# Mutating a minibinder against a SnoaL-like domain-containing protein

Target, a SnoaL-like domain-containing protein: MSVIEAYNEAWDSGNVEALENIIHDDCVFNPHVGGITMSKSDILGFVMSGNTPTSEHNRILFENDEVGVAHSIVHFANDSDSEAVMSFMRFKDGQIISMETGATPLSDDYKLIGSDD

Starting minibinder: SKKKLKAELEFDEEIPEDASAVVFLTKKGKLRINLYDKKGYVTKPATVTFYDEDGNEISEEEVKAALKKAKAKAKAKAKKKGKKAEIEFEYDEN

A model of the two together, with the target as the first chain:
């Protein structure tokens, strides 16, 4: 099982113990919201909150022992707009040591290329 | 029986109204008190002061010991006002 597959499975089930083993202790997450970083403990705390988003259409675009790229559609626990999220990850010792995201909101005000509207 | 502890938090910026609070110990035994918005983005307090249920100030180490002894997963109930929050969290003592 790939690191990305293990991460997605643990995230979707809220499995904090699995995430402890998948995420490197020195991990830094740079979300698509500028000016914010999250540590491993910040990530685990969010999972513990019980308000984790769901995802669908999970795709691994690239993965080797050093780097992973994934794409998914993320649905939040509230009525916030869903997001198409691209993730770039680096691995160390088979664990995620950095993660960065970019996202496009899926809202009525945002038009995709090729839309007839 | 359930016991209660309180924390008073001060932040450098105004707290999102929709934020929820989580209190937990990391695997390495560090105490974390984080507020999360609805999308999971974290806001961390600038200062934290702890009180027992009698209102006496207690140390972070006393809070850690209580949570570790109880083997508790503590969810916090937060009251937020501007840049300040009061968190009340419960654990089973038995």
């Amino acid at each position: 099982m790939s690191v990305i597959e293990a991460y997605n499975e643990a995230w979707d089930s809220g499995n904090v113990e699995a995430l402890e083993n998948i995420i490197h202790d020195d991990c830094v997450f740079n979300p698509h919201v500028g000016g914010i970083t999250m540590s491993k403990s910040d990530i685990l705390g969010f999972v513990m909150s019980g308000n984790t988003p769901t995802s669908e259409h999970n795709r691994i675009l690239f993965e080797n022992d050093e780097v992973g790229v994934a794409h998914s559609i993320v649905h939040f626990a509230n009525d916030s707009d869903s997001e198409a999220v691209m993730s770039f990850m680096r691995f160390k010792d088979g664990q995620i040591i950095s993660m960065e995201t970019g996202a496009t909101p899926l809202s009525d005000d945002y038009k995709l290329i090729g839309s007839d509207d | 029986s359930k016991k209660k502890l309180k924390a008073e938090l001060e932040f450098d910026e105004e707290i999102p109204e929709d934020a929820s609070a989580v209190v937990f110990l990391t695997k390495k035994g560090k105490l974390r008190i984080n507020l999360y918005d609805k999308k999971g983005y974290v806001t961390k307090p600038a200062t934290v002061t702890f009180y027992d249920e009698d209102g006496n100030e207690i140390s972070e180490e006393e809070v850690k010991a209580a949570l570790k002894k109880a083997k508790a997963k503590a969810k916090a109930k937060a009251k937020k006002k501007g840049k300040k929050a009061e968190i009340e969290f419960e654990y089973d003592e038995n």

All structures and binding effects described here were predicted by computation, and none was measured.

## 1. Tyrosine 41 to glutamate

Binder Tyr41, in a loop, lay against target Pro31, Val33 and Ile36 and hydrogen-bonded to His32. With glutamate introduced, predicted affinity fell sharply. No reliable complex emerged, probably because a charged group suited this largely nonpolar patch poorly.

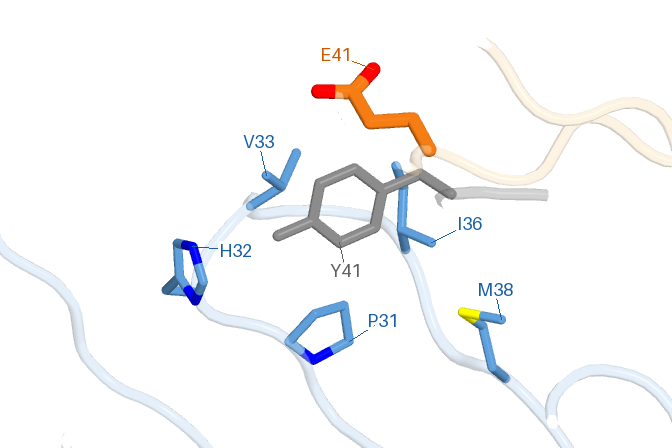
Tyrosine 41 (gray) to glutamate (orange), overlaid on the parent's pose, with target Pro31, His32, Val33 and Ile36 (blue). The close-ups each come from a single predicted structure, whose polar contacts are dashed; the text follows the consensus of the predictions, so the two can differ.

## 2. Serine 20 to valine, arginine 32 to histidine, lysine 38 to glutamine

On the binder's strands, Ser20 grazed target Asn51 and Arg32 hydrogen-bonded to target Ser41. Loop residue Lys38 touched target Asn78. Under these mutations, computed affinity went up, and the variant became the parent.

Val20 grazed target Ser49 and Asn51, while His32 met Ser41 and Asp42. Gln38 hydrogen-bonded to target Asn51 and the Ala77 backbone. That may have secured the loop, although no mutation could be credited alone.

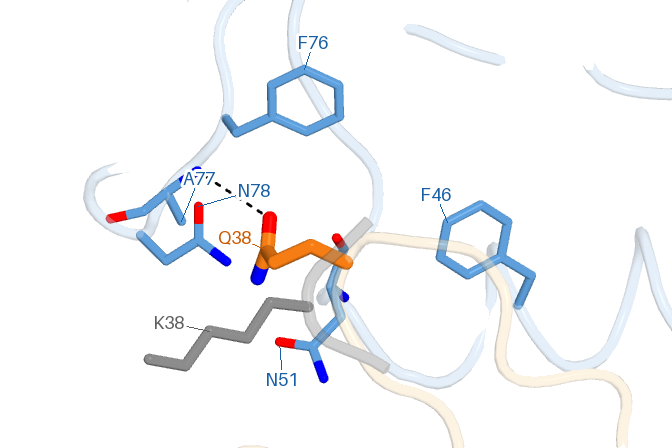
Lysine 38 to glutamine, with target Asn51, Ala77 and Asn78.

## 3. Valine 42 to glutamine

Binder loop residue Val42 brushed target Ile36 and Met38. Glutamine likely made the binder looser than the parent. It reached target Asp42, but binder Gln38 lost its hydrogen bond to target Asn51, suggesting an unfavorable shift in the fit.

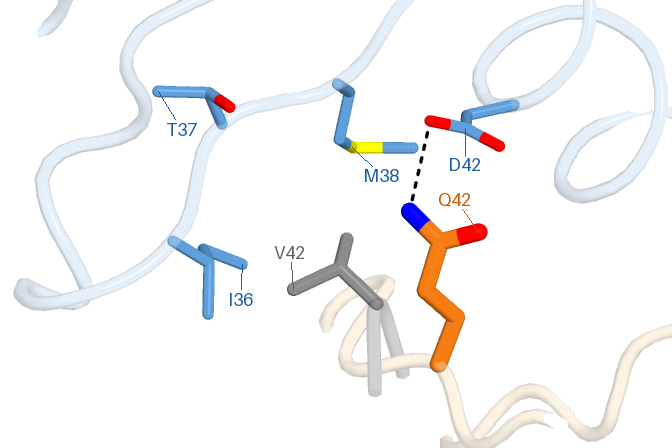
Valine 42 to glutamine, with target Ile36, Met38 and Asp42.

## 4. Tyrosine 36 to phenylalanine

Tyr36, on the binder's third strand, covered target helix residues Gly45, Phe46 and Ser49, and its backbone hydrogen-bonded to Asn51. With phenylalanine introduced, modelled affinity fell steeply. The binder could not be placed reliably. Only the hydroxyl had been removed, so it apparently mattered, perhaps through bonds to the target backbone like those in the starting design.

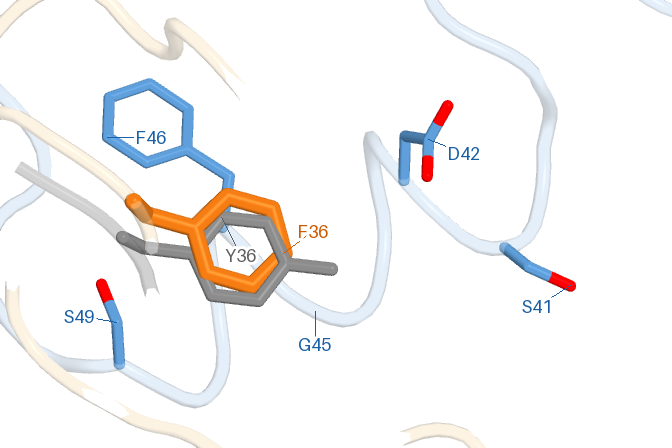
Tyrosine 36 to phenylalanine, with target Asp42, Gly45, Phe46 and Ser49.

## 5. Phenylalanine 24 to arginine, tyrosine 36 to glutamine, glutamine 38 to isoleucine

Binder Phe24, on the second strand, rested on target Gly45 and Met48. Tyr36 covered the same helix, and Gln38 engaged target Asn51, Ala77 and Asn78. Under these mutations, predicted affinity went far down. No dependable binding mode remained, plausibly because the helix lost its aromatic cover, though the individual effects were inseparable.

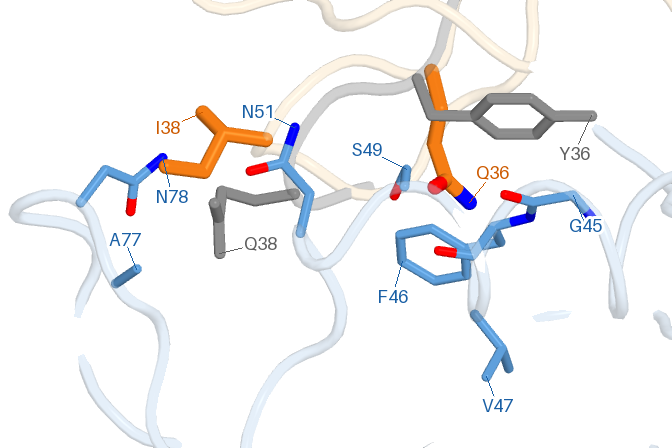
Glutamine 38 to isoleucine and tyrosine 36 to glutamine, overlaid on the parent's pose, with target Phe46, Asn51 and Ala77.

## 6. Valine 20 to phenylalanine, histidine 32 to isoleucine, tyrosine 36 to phenylalanine

Binder Val20 skimmed target Ser49 and Asn51, His32 touched target Ser41 and Asp42, and Tyr36 lay on the helix. The combination likely made the binder much looser than the parent. Its placement became uncertain. Phe36 alone had done the same, so the other mutations could not be judged.

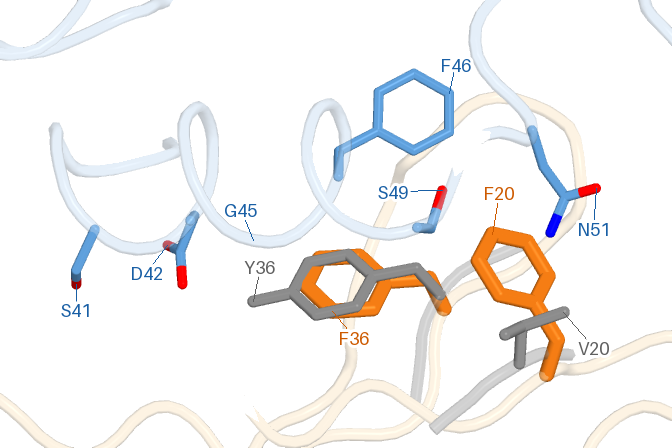
Tyrosine 36 and valine 20 to phenylalanine, with target Phe46, Ser49 and Asn51.

## 7. Glycine 40 to valine

Binder loop residue Gly40 scarcely reached target Met38 and Phe46. With valine introduced, predicted affinity held about steady, and the parent was kept. Val40 settled against both residues and target Pro31, but the added contact brought no evident benefit.

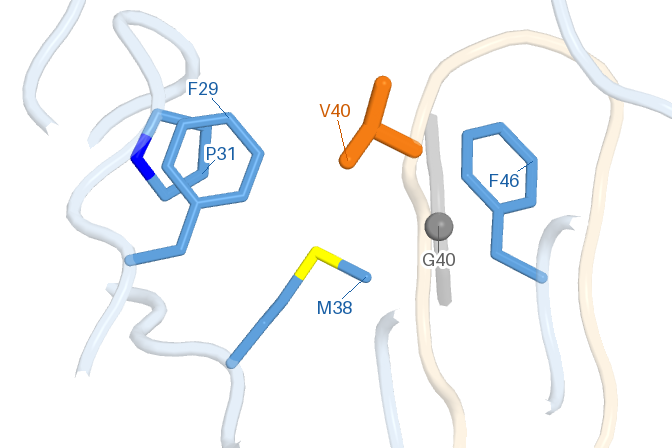
Glycine 40 to valine, with target Pro31, Met38 and Phe46.

## 8. Valine 22 to leucine

Val22, on the binder's second strand, sat against target Gly45, Met48 and Ser49. Under the mutation to leucine, computed affinity dropped heavily. No convincing complex formed, suggesting that a longer side chain did not fit between sheet and helix.

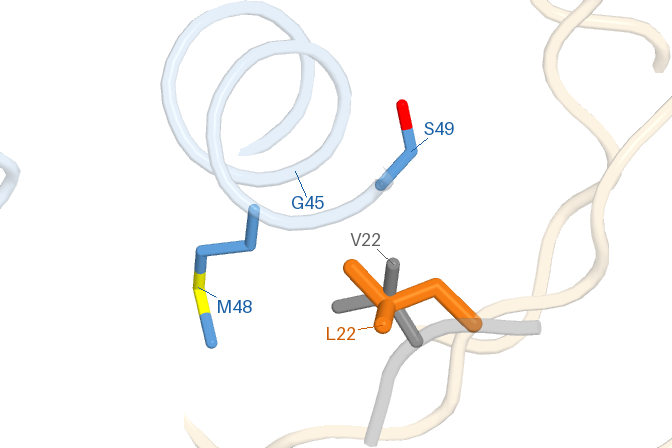
Valine 22 to leucine, with target Gly45, Met48 and Ser49.

## 9. Valine 22 to methionine

The same binder valine, facing target Gly45, Met48 and Ser49, became methionine. This likely made the binder far looser than the parent. Met22 kept target Met48 and Ser49 but lost Gly45. As with leucine, extra length may have held the surfaces apart.

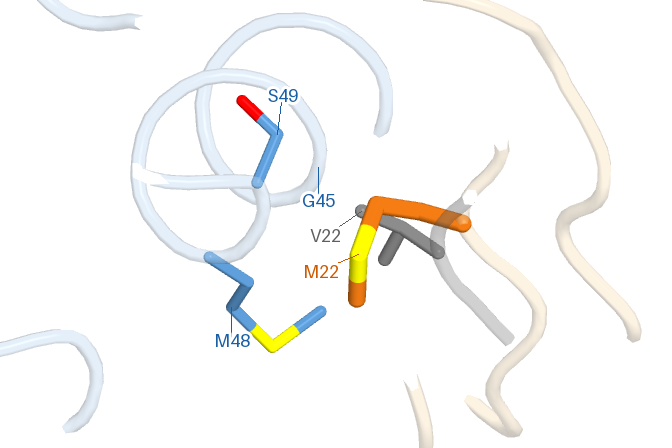
Valine 22 to methionine, with target Gly45, Met48 and Ser49.

## 10. Threonine 26 to aspartate

Thr26, on the binder's second strand, made only glancing contact with target Ser41. With aspartate introduced, predicted affinity rose, and this variant became the parent.

Asp26 had no lasting target contact. However, binder Lys27 gained salt bridges to target Glu20 and Asp25, and binder Phe24 reached target Ser41, while some other contacts lapsed. The benefit was probably indirect, perhaps through positioning of the adjoining loop.

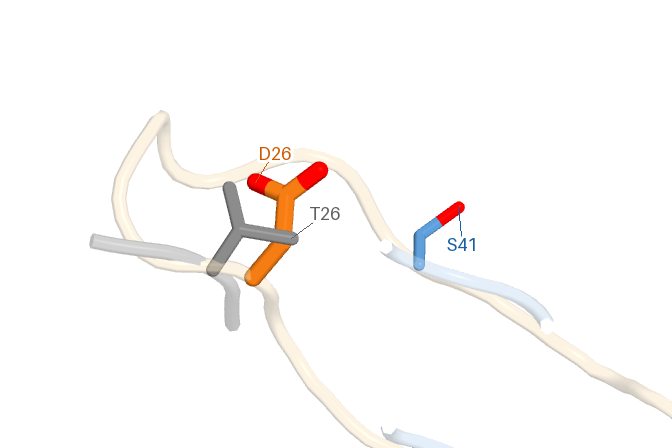
Threonine 26 to aspartate, with target Ser41.

## 11. Glutamine 38 to lysine

In this parent, binder Gln38 leaned on target Asn78. Under the reversion to lysine, modelled affinity went down. Lys38 touched target Asn51, Ala77 and Asn78, while binder Lys27 lost its bridge to target Glu20. An amide, able to donate and accept hydrogen bonds, may have suited these target loops better.

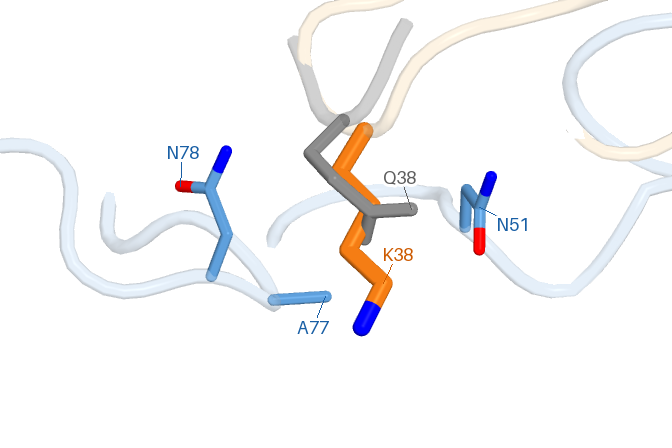
Glutamine 38 to lysine, with target Asn51, Ala77 and Asn78.

## 12. Glycine 40 to serine

Binder Gly40 still lay at the fringe of target Met38 and Phe46. Serine likely made the binder tighter than the parent, and was carried forward.

Ser40 merely brushed target Ile36. Elsewhere, binder Val20 and the Asp18 backbone engaged target Asn51, and binder Tyr36 regained target Ser49 while leaving Asp42. Since valine had been neutral in an earlier parent, serine may have favored a particular loop shape.

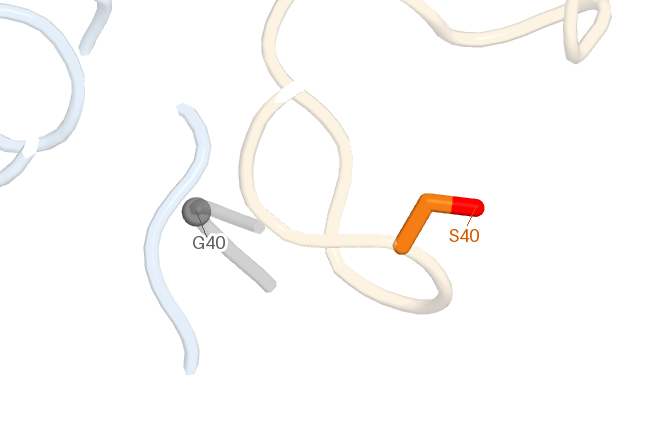
Glycine 40 to serine, with the old binder overlaid on the new pose and no target residue near enough to draw.

## 13. Glutamine 38 to phenylalanine

Binder Gln38 now nestled among target Asn51, Thr52, Pro53, Phe76 and Ala77, hydrogen-bonding to the Thr52 and Ala77 backbones. With phenylalanine introduced, predicted affinity fell sharply. The ring touched target Asn51, Ala77 and Asn78 but could not make those bonds, a likely cause of the drop.

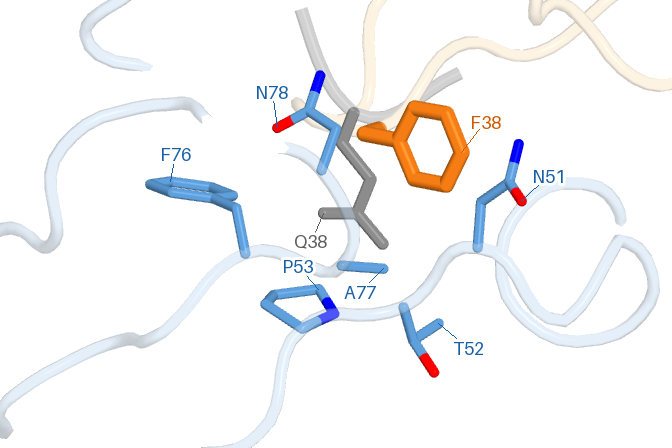
Glutamine 38 to phenylalanine, with target Asn51, Thr52, Ala77 and Asn78.

## 14. Asparagine 34 to arginine

Asn34, on the binder's third strand, lightly touched target Asp42. Under the mutation to arginine, computed affinity went far down. Arg34 formed a salt bridge with Asp42 and hydrogen-bonded to target Ser41, but binder Asp18 and Gln38 lost their bonds to target Asn51 and Thr52, respectively. Accommodating arginine may have displaced the binder.

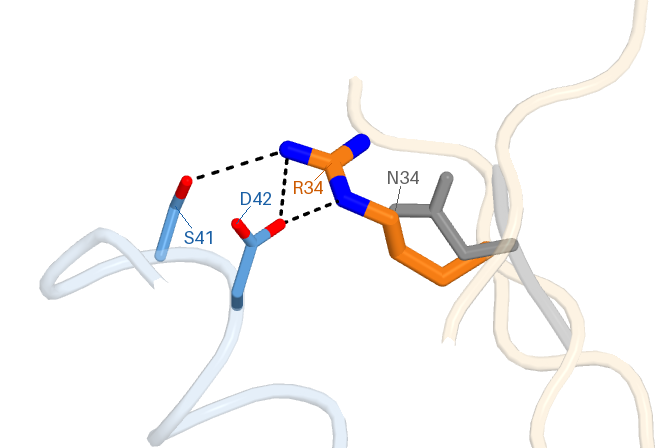
Asparagine 34 to arginine, with target Ser41 and Asp42.

## 15. Phenylalanine 24 to methionine, tyrosine 36 to arginine, aspartate 37 to glutamate

Binder Phe24 and Tyr36 lined the target helix around Gly45, and loop residue Asp37 grazed target Phe46 and Asn51. These mutations likely left the binder much looser than the parent. No trustworthy arrangement was found. Losing the aromatic rings was again a plausible but unisolated cause.

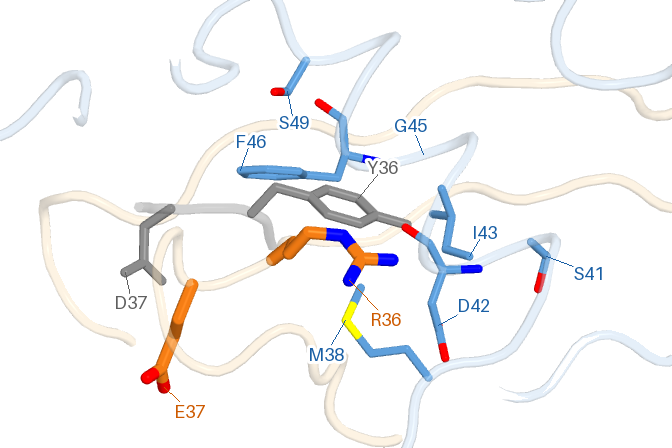
Tyrosine 36 to arginine and aspartate 37 to glutamate, with target Asp42, Gly45 and Phe46.

## 16. Valine 20 to histidine

Val20, on the binder's second strand, rested against target Ser49 and Asn51. With histidine introduced, predicted affinity fell greatly. His20 hydrogen-bonded to Asn51, but binder Tyr36 lost its backbone bond to that residue, and binder Gln38 left target Thr52. The larger ring probably disturbed this network.

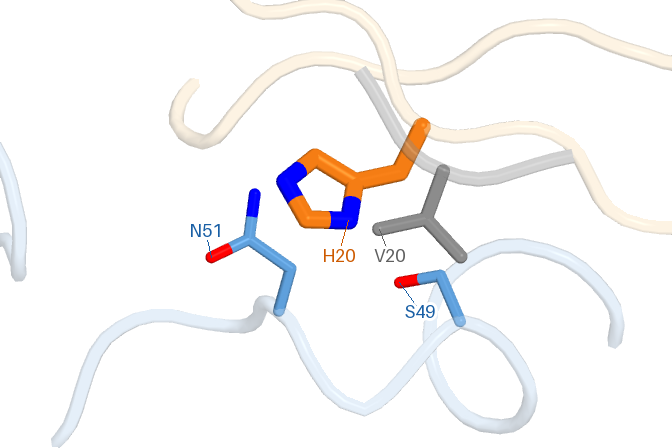
Valine 20 to histidine, with target Ser49 and Asn51.

## 17. Histidine 32 to tyrosine

His32, on the binder's third strand, contacted target Ser41. Under the mutation to tyrosine, modelled affinity went down steeply. Tyr32 kept that contact and added a hydrogen bond, while binder Gln38 lost its packing against target Thr52. These changes did not explain so large a drop.

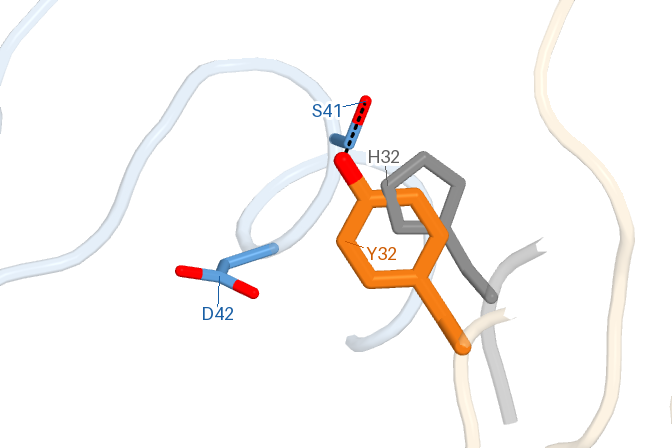
Histidine 32 to tyrosine, with target Ser41 and Asp42.

## The resulting design and the target's preferences

Variant 12 was best overall, carrying Val20, Asp26, His32, Gln38 and Ser40. It had a confidently modelled interface and was predicted to bind far better than the starting design.

Final sequence: SKKKLKAELEFDEEIPEDAVAVVFLDKKGKLHINLYDQKSYVTKPATVTFYDEDGNEISEEEVKAALKKAKAKAKAKAKKKGKKAEIEFEYDEN

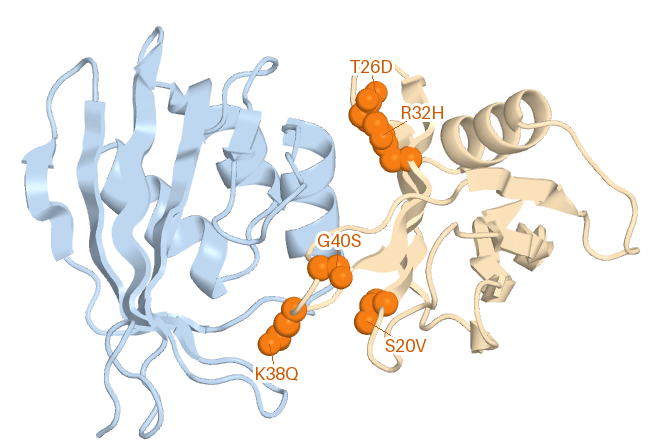
The final complex, with the target pale blue, the binder pale orange and the mutated side chains as orange spheres.

The predictions favored a binder sheet fitted closely to the target helix around Gly45, with compact valines at 20 and 22 and a tyrosine, hydroxyl included, at 36. Binder Phe24 also covered this helix but was never mutated alone. In the binder's loop, they favored glutamine at 38 for bonding to the target backbone, and aromatic Tyr41 for the nonpolar patch around target Pro31. Binder Asp26 and Ser40 appeared to help indirectly.

The predictions disfavored larger side chains at binder positions 20, 22 and 34, tyrosine at 32, lysine or phenylalanine at 38, glutamate at 41 and glutamine at 42. Preserving the close fit generally seemed to matter more than adding a local hydrogen bond or salt bridge.